Editing a nanobody against a Halorussus HalOD1 protein

The target was the HalOD1 output domain-containing protein from Halorussus.

Target sequence: MNNGRATGGGGVDWEFEVVGERPSETVVHAVSEVHECEPVELPPLNDALDPDALDDLFGETVGGQSRHGGHLVFEYADCLVTVLGGEKIRIEETD

Starting nanobody, numbered sequentially rather than by an antibody scheme: DVQLQASGGGSVQAGGSLRLSCVASQNLSSNVLMGWYRQVPGSQRERVALIAGDITTYAGSVEGRFTISRDNAKNSIYLQMNNLKPEDSAVYYCRADYRGGYWGQGTQVTVSS

The predicted pose of the binder on its target:
Amino acid sequence: MNNGRATGGGGVDWEFEVVGERPSETVVHAVSEVHECEPVELPPLNDALDPDALDDLFGETVGGQSRHGGHLVFEYADCLVTVLGGEKIRIEETD
Amino acid sequence: DVQLQASGGGSVQAGGSLRLSCVASQNLSSNVLMGWYRQVPGSQRERVALIAGDITTYAGSVEGRFTISRDNAKNSIYLQMNNLKPEDSAVYYCRADYRGGYWGQGTQVTVSS
């Protein structure tokens, strides 16, 4: 199957793994994929929240354990972004 | 828009304690990123403590001495500051990030040697 996205139109939840980069970088890349654009075409993430705060909060804890149960929600580039435990990013387009 | 009101600053001797409060003008979800930042004149604002849901993190310089907490019923976050040092003297600001950043007015903390 070459189409891993839900069929039937936009507004469907998207989910991305936070792997190999900081949560702030994953947010920008994920939203650029949702909008089918290059990351540089998006507004700066700093317009929506403090990106370093996002990364500090969801970075690895002392001892290397993943954080669980925590998540945060914010709006960015016409998307509602949910960061789940520093492991996943969920995106819903807003209109 | 959200308005944030910070309070609880004051003057204290080194080794003392203070508790800062920040009240939001409307109910913010516990999942909204909030935190305390501080600034001395001529320097950039420094992140001090952050909270989203049950997850918290601290600047290394305050870890073990400061504790951030949230009371959703009161639309408030707090910063308990123990074992204060002169280096902690600054204007402390609360911030919330949801649909852009919202800053409180700030509250002065002054720690004397």
């Amino acid at each position: 199957m070459n189409n891993g996205r839900a069929t039937g139109g936009g507004g469907v939840d998207w989910e991305f793994e936070v792997v190999g980069e900081r949560p702030s970088e994953t947010v920008v890349h994920a939203v650029s994929e949702v909008h089918e654009c290059e990351p540089v075409e998006l507004p700066p993430l700093n317009d929506a929240l403090d990106p370093d705060a996002l990364d500090d909060l969801f970075g690895e804890t002392v001892g290397g354990q993943s954080r669980h149960g925590g998540h945060l929600v914010f709006e960015y580039a016409d998307c509602l972004v949910t960061v789940l435990g520093g492991e996943k990013i969920r995106i819903e387009e807003t209109d | 828009d959200v308005q944030l009101q910070a309070s609880g600053g004051g003057s204290v001797q080194a080794g003392g304690s203070l508790r800062l409060s920040c009240v939001a003008s409307q109910n913010l979800s516990s999942n909204v990123l909030m935190g305390w930042y501080r600034q001395v004149p001529g320097s950039q604002r420094e992140r001090v403590a952050l909270i989203a849901g049950d997850i918290t993190t601290y600047a290394g310089s305050v870890e073990g001495r400061f504790t951030i907490s949230r009371d959703n019923a009161k639309n408030s976050i707090y910063l308990q500051m123990n074992n204060l040092k002169p280096e902690d003297s600054a204007v402390y600001y609360c911030r919330a990030d949801y649909r852009g950043g919202y800053w409180g007015q700030g509250t002065q903390v002054t720690v004397s040697s």

Every structure and binding outcome here was predicted by computer, and none was measured.

The first trial made the edits Ala52Gly and Asp54Gly in the nanobody's CDR2 loop, and the design ranked higher. Ala52 had rested against the target's Leu72, whereas glycine only grazed Leu72 and Leu57. Position 54 had no lasting contact in either form. The contacts do not explain the gain, though glycine may have let the loop bend more comfortably. This became the parent sequence, the base for further edits.

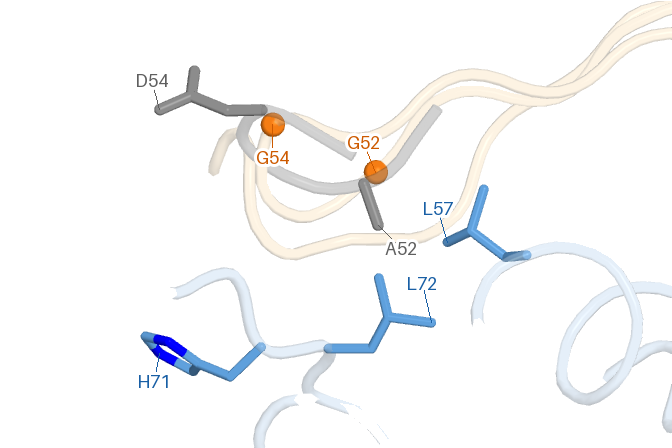
Ala52Gly and Asp54Gly, with old side chains in gray, new ones in orange and target residues Leu57, His71 and Leu72 in blue. Here and below, any dashes link polar atoms that lie close in one sampled model; the text follows the consensus of the predictions, so the two can differ.

Trial 2 paired Gly52Asp with Arg99Gly in CDR3, and the modelled interaction got much weaker. No reliable complex emerged. Aspartate would put a charge beside the target's oily Leu57 and Leu72, while glycine could not keep Arg99's salt bridge to the target's Glu75. Either edit could have contributed.

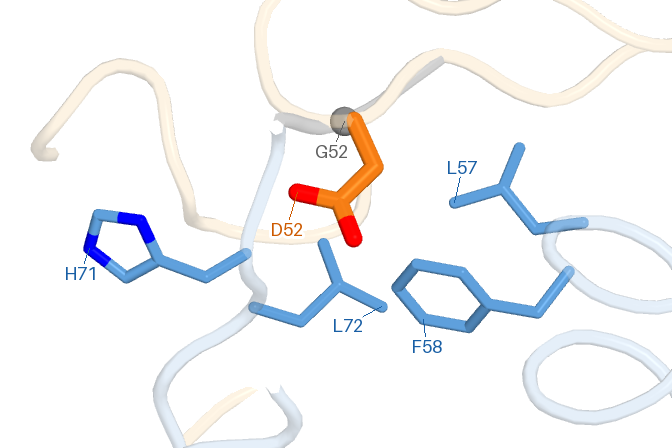
Gly52Asp overlaid on the parent pose, near target residues Leu57, Phe58 and Leu72.

With Arg95Trp and Asp97Val, both in CDR3, trial 3 ranked far lower. In the parent sequence, Arg95 skimmed the target's Asn46, Leu49 and Asp50, and Asp97 lay against Leu49. The variant could not be placed with confidence. Two hydrophobic replacements may have been a poor match for this partly polar patch.

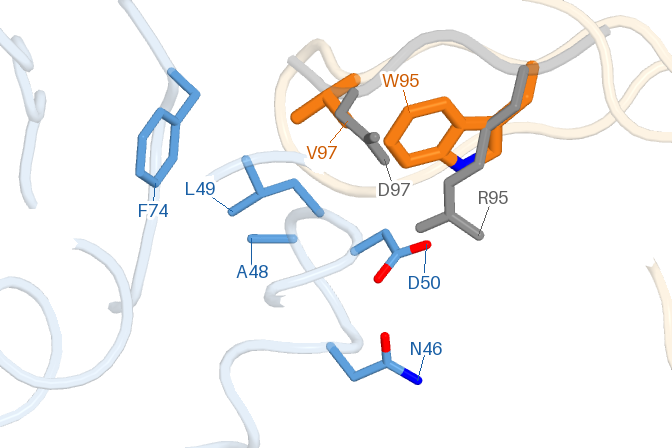
Arg95Trp and Asp97Val beside target residues Asn46, Leu49 and Asp50.

Trial 4 combined Val32Trp in CDR1 with Asp97Leu and was expected to be a much weaker binder. Its position on the target was uncertain. Val32 had only brushed the target's Leu72 and Val73, and tryptophan would need far more room. Leucine at 97 might seem a natural partner for the target's Leu49, but it cannot make the side-chain hydrogen bonds that aspartate can.

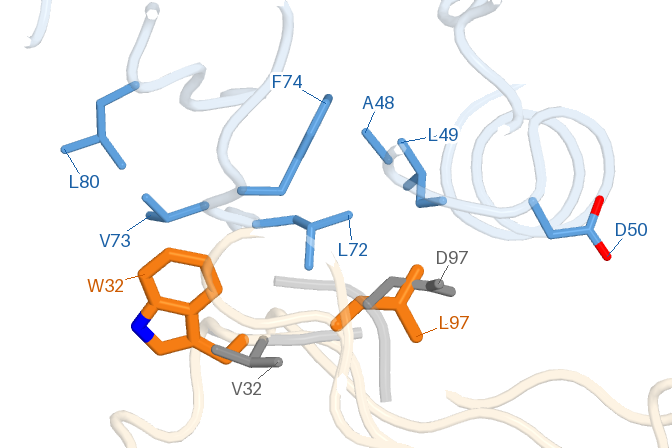
Val32Trp and Asp97Leu with target residues Leu49, Leu72 and Val73.

Leu50Lys and Tyr98Phe followed in trial 5, leaving the nanobody far less likely to bind, by the model. Leu50 had sat against the target's Ala53, and Tyr98 just reached its Glu75. With no dependable structure, the cause is a guess, but a charged lysine would be an awkward neighbor for alanine's methyl group.

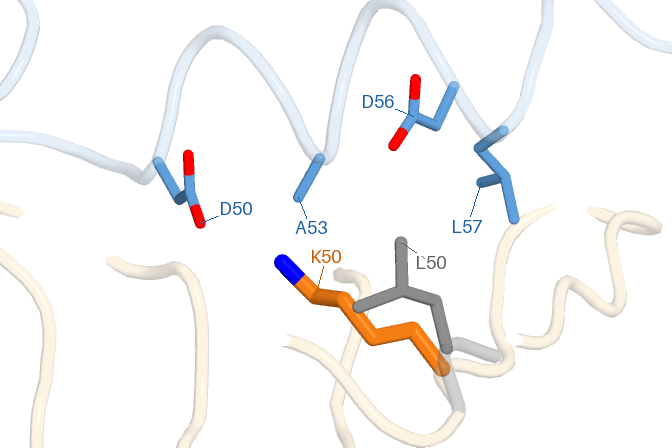
Leu50Lys overlaid on the parent pose, near target residues Ala53, Asp56 and Leu57.

Trial 6 introduced Gly52Ile and Ile55Val, and the modelled interface deteriorated sharply. No convincing binding arrangement remained. Valine shortened a side chain that had leaned on the target's Leu57 and Phe58. Isoleucine at 52 matched the nearby target leucines in chemistry, so any harm from that edit probably lay in its size or stiffness.

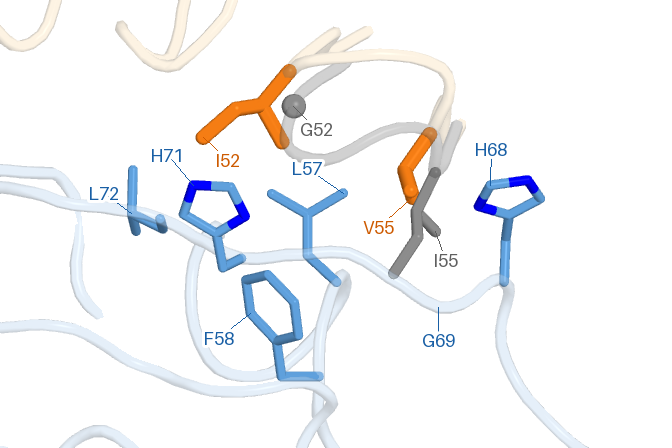
Gly52Ile and Ile55Val beside target residues Leu57, Phe58 and Leu72.

The edits in trial 7 were Leu50His and Gly54Gln, and the design ranked much lower. Histidine still met the target's Ala53, and position 54 still lacked a steady partner. Elsewhere, however, the nanobody's framework residue Arg47 lost its salt bridge to the target's Asp50. The rigid, more polar histidine ring may have disturbed that pairing.

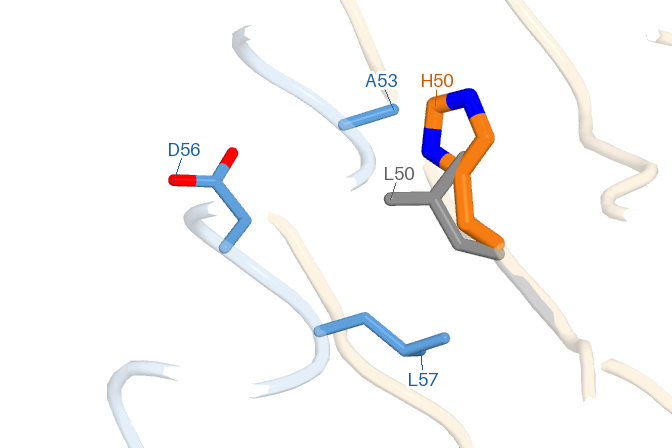
Leu50His with target residues Ala53, Asp56 and Leu57.

Trial 8 brought Ile55Ser and Thr57Ala, and the ranking hardly moved. Serine kept isoleucine's contacts with the target's Leu57 and Phe58. Alanine stayed against the target's Leu57 but gave up threonine's contact with Asp56. This part of CDR2 apparently tolerated smaller side chains, but the parent sequence was retained.

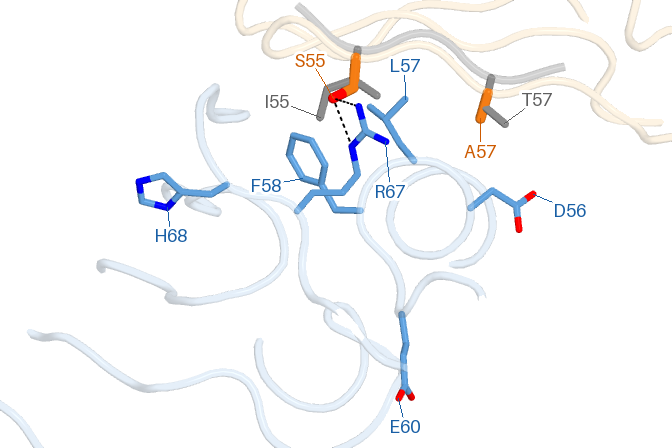
Ile55Ser and Thr57Ala beside target residues Asp56, Leu57 and Phe58.

In trial 9, Thr56Lys accompanied Asp97Leu, and the modelled interaction weakened greatly. Thr56 had made only glancing contact with the target's Leu57, and the variant gave no trustworthy pose. Leucine at 97 had now fared poorly alongside two different edits, suggesting that the aspartate beside the target's Leu49 mattered.

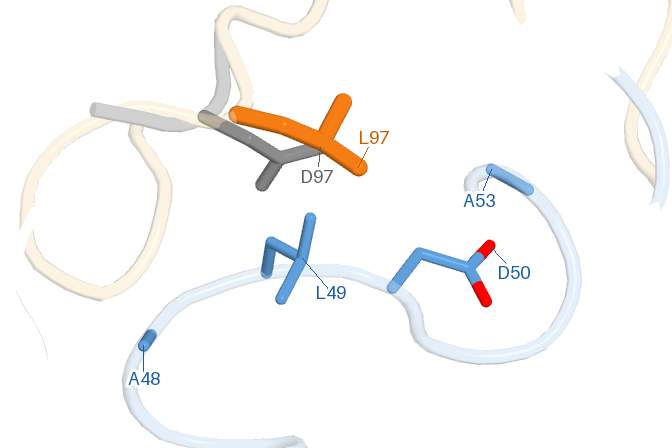
Asp97Leu overlaid on the parent pose, near target residues Ala48, Leu49 and Asp50.

Trial 10 tested Leu33Val with Arg95Glu, which made binding far less likely, by the model. The complex was too uncertain to read. Leu33 in CDR1 had spanned the target's Ala53 and Leu72, a reach that valine may have lacked. Glutamate at 95 would also bring a negative charge near the target's Asp50, inviting repulsion.

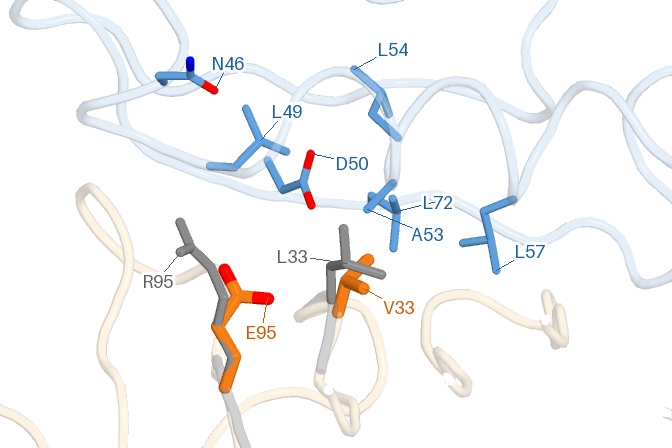
Leu33Val and Arg95Glu overlaid on the parent pose, near target residues Asp50, Ala53 and Leu72.

Gly54Asp and Asp97Lys made up trial 11, which ranked far below the parent sequence. It had no well-defined place on the target. The starting nanobody had formed an interface with aspartate at 54, so suspicion fell mainly on Lys97, a longer side chain of opposite charge beside the target's Leu49.

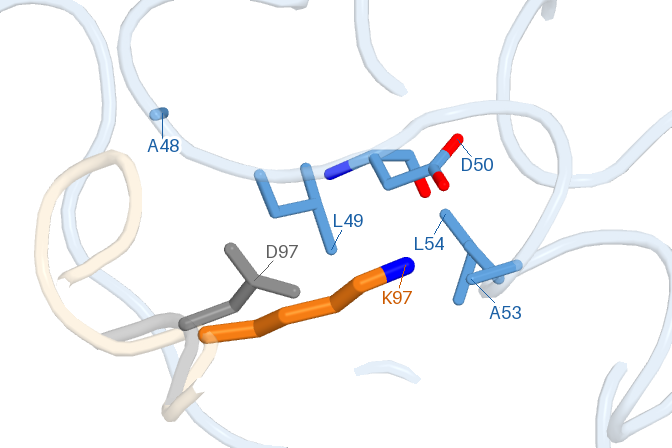
Asp97Lys overlaid on the parent pose, near target residues Leu49, Asp50 and Ala53.

Trial 12 introduced Thr57Asn and Tyr98Gln, and the modelled interface improved. Asparagine kept threonine's contacts with Asp56 and Leu57 on a target helix and added a hydrogen bond to the backbone of Asp56. Where Tyr98 had just reached the target's Glu75, Gln98 formed a backbone-to-backbone hydrogen bond with it. Either new bond could have helped, and both edits entered the parent sequence.

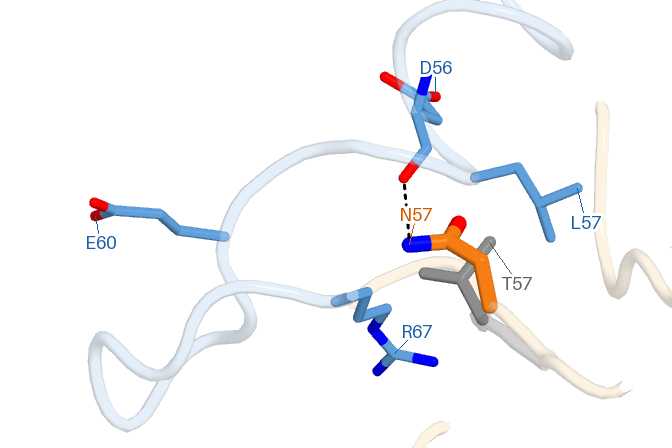
Thr57Asn with target residues Asp56 and Leu57.

After Gly52Phe and Gly53Pro in trial 13, the nanobody was expected to be a far weaker binder. Gly52 had lain lightly by the target's Leu57 and Leu72, and Gly53 by its Gly69 to Leu72 stretch. No credible complex was predicted. Phenylalanine may have crowded the leucines, while proline would restrict the loop and remove a backbone hydrogen bond donor.

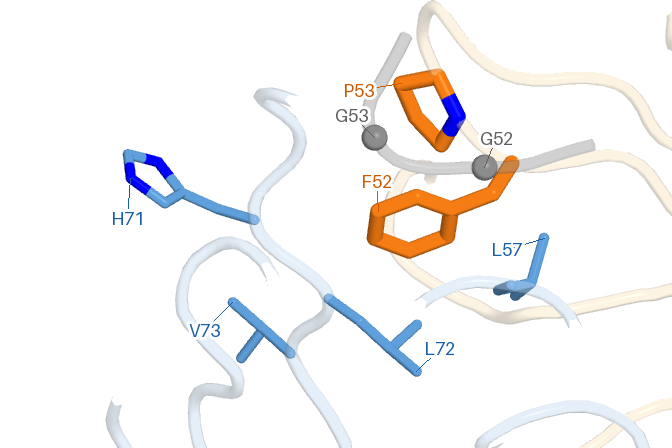
Gly52Phe and Gly53Pro beside target residues Leu57, His71 and Leu72.

Trial 14 combined Gly53Val with Gly100Val, and the modelled interaction got stronger. Val53 settled against His71 on a target strand and formed a backbone-to-backbone hydrogen bond with it, while the nanobody's Asn31 stopped packing against that histidine. Val100 lost glycine's backbone bond to the target's Ala48 and only brushed Asp47 and Ala48. The contacts pointed toward position 53, but neither edit was tested alone. Both were carried forward.

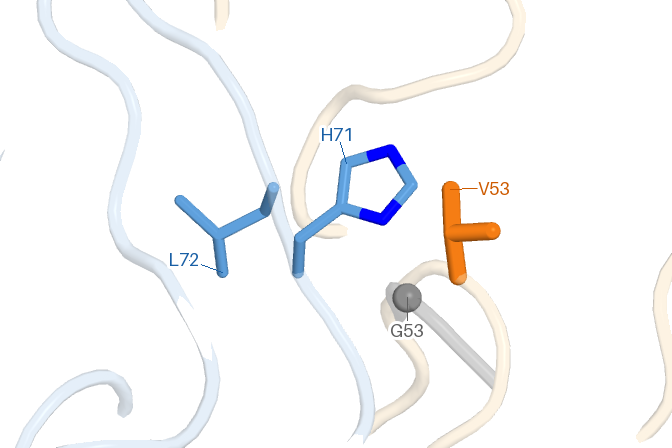
Gly53Val with target residues His71 and Leu72.

With Gly54Tyr and Val100Pro, trial 15 ranked much lower. The replaced residues had been marginal contacts, Gly54 with the target's Gly70 and Val100 with its Asp47 and Ala48. Such light touches hardly explain the drop, and the variant's pose was unreliable. A bulky ring or a rigid proline may have reshaped its loop.

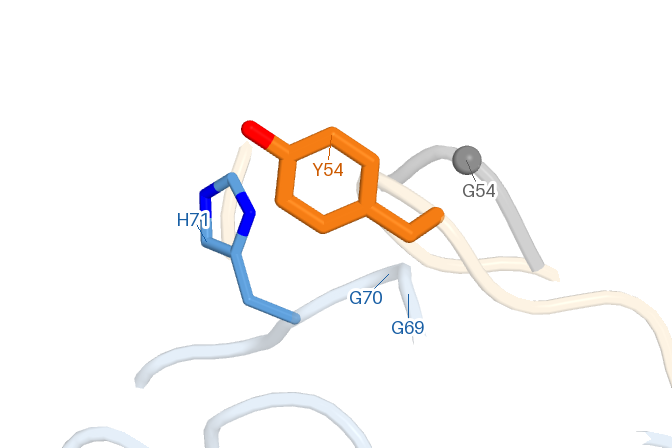
Gly54Tyr overlaid on the parent pose, near target residues Gly69, Gly70 and His71.

Trial 16 made the edits Val32Ile and Arg99Lys, and the modelled interaction was essentially unchanged. Isoleucine grazed the target's Leu72 and Val73 as valine had. Lysine stayed against the target's Glu75 without arginine's salt bridge, suggesting that the bridge was dispensable here. Neither edit was kept.

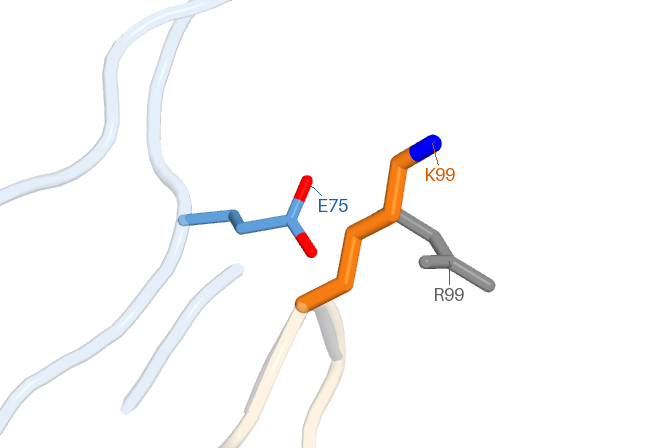
Arg99Lys beside target residue Glu75.

The best design came from trial 14 and ranked far higher than the start. It carried Ala52Gly, Gly53Val, Asp54Gly, Thr57Asn, Tyr98Gln and Gly100Val.

Final nanobody: DVQLQASGGGSVQAGGSLRLSCVASQNLSSNVLMGWYRQVPGSQRERVALIGVGITNYAGSVEGRFTISRDNAKNSIYLQMNNLKPEDSAVYYCRADQRVGYWGQGTQVTVSS

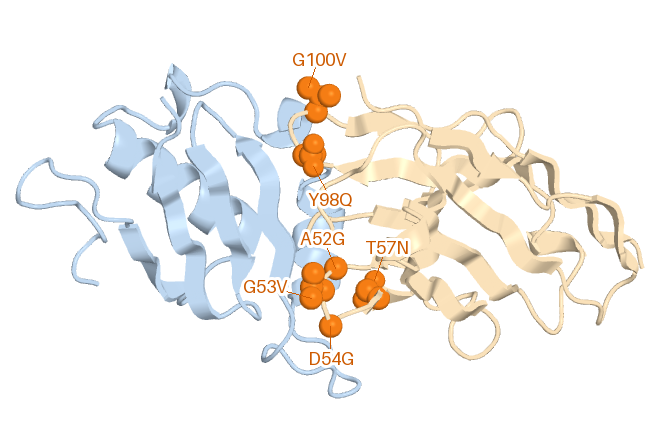
The final complex, with the target in pale blue, the nanobody in pale orange and side chains changed from the start as orange spheres.

Against this target, the predictions favor a binder that pairs backbone with backbone along the strand from His71 to Glu75. The nanobody's Val53, Asn31 and Gln98 did so at the target's His71, Val73 and Glu75, respectively. Hydrophobic Leu33, Leu50 and Ile55 together covered the target's Ala53, Leu57, Phe58 and Leu72. Polar partners met the acidic residues: the nanobody's Arg47 formed salt bridges with the target's Asp50 and Asp56, its Tyr37 hydrogen bonded to Asp50, and its Asn57 bonded to the Asp56 backbone. Its Asp97 lay against the target's Leu49 and, in the final design, bonded to the Asp50 backbone.

Because the edits came in pairs, advice for single positions is inference. In the nanobody, the predictions favor a tiny residue at 52, glycine at 54, leucine at 33 and 50, arginine at 95 and aspartate at 97, with some latitude at 55, 57 and 99. They disfavor bulk or charge at 52, lysine or histidine at 50, hydrophobic or positive side chains at 97, and proline at 53 or 100.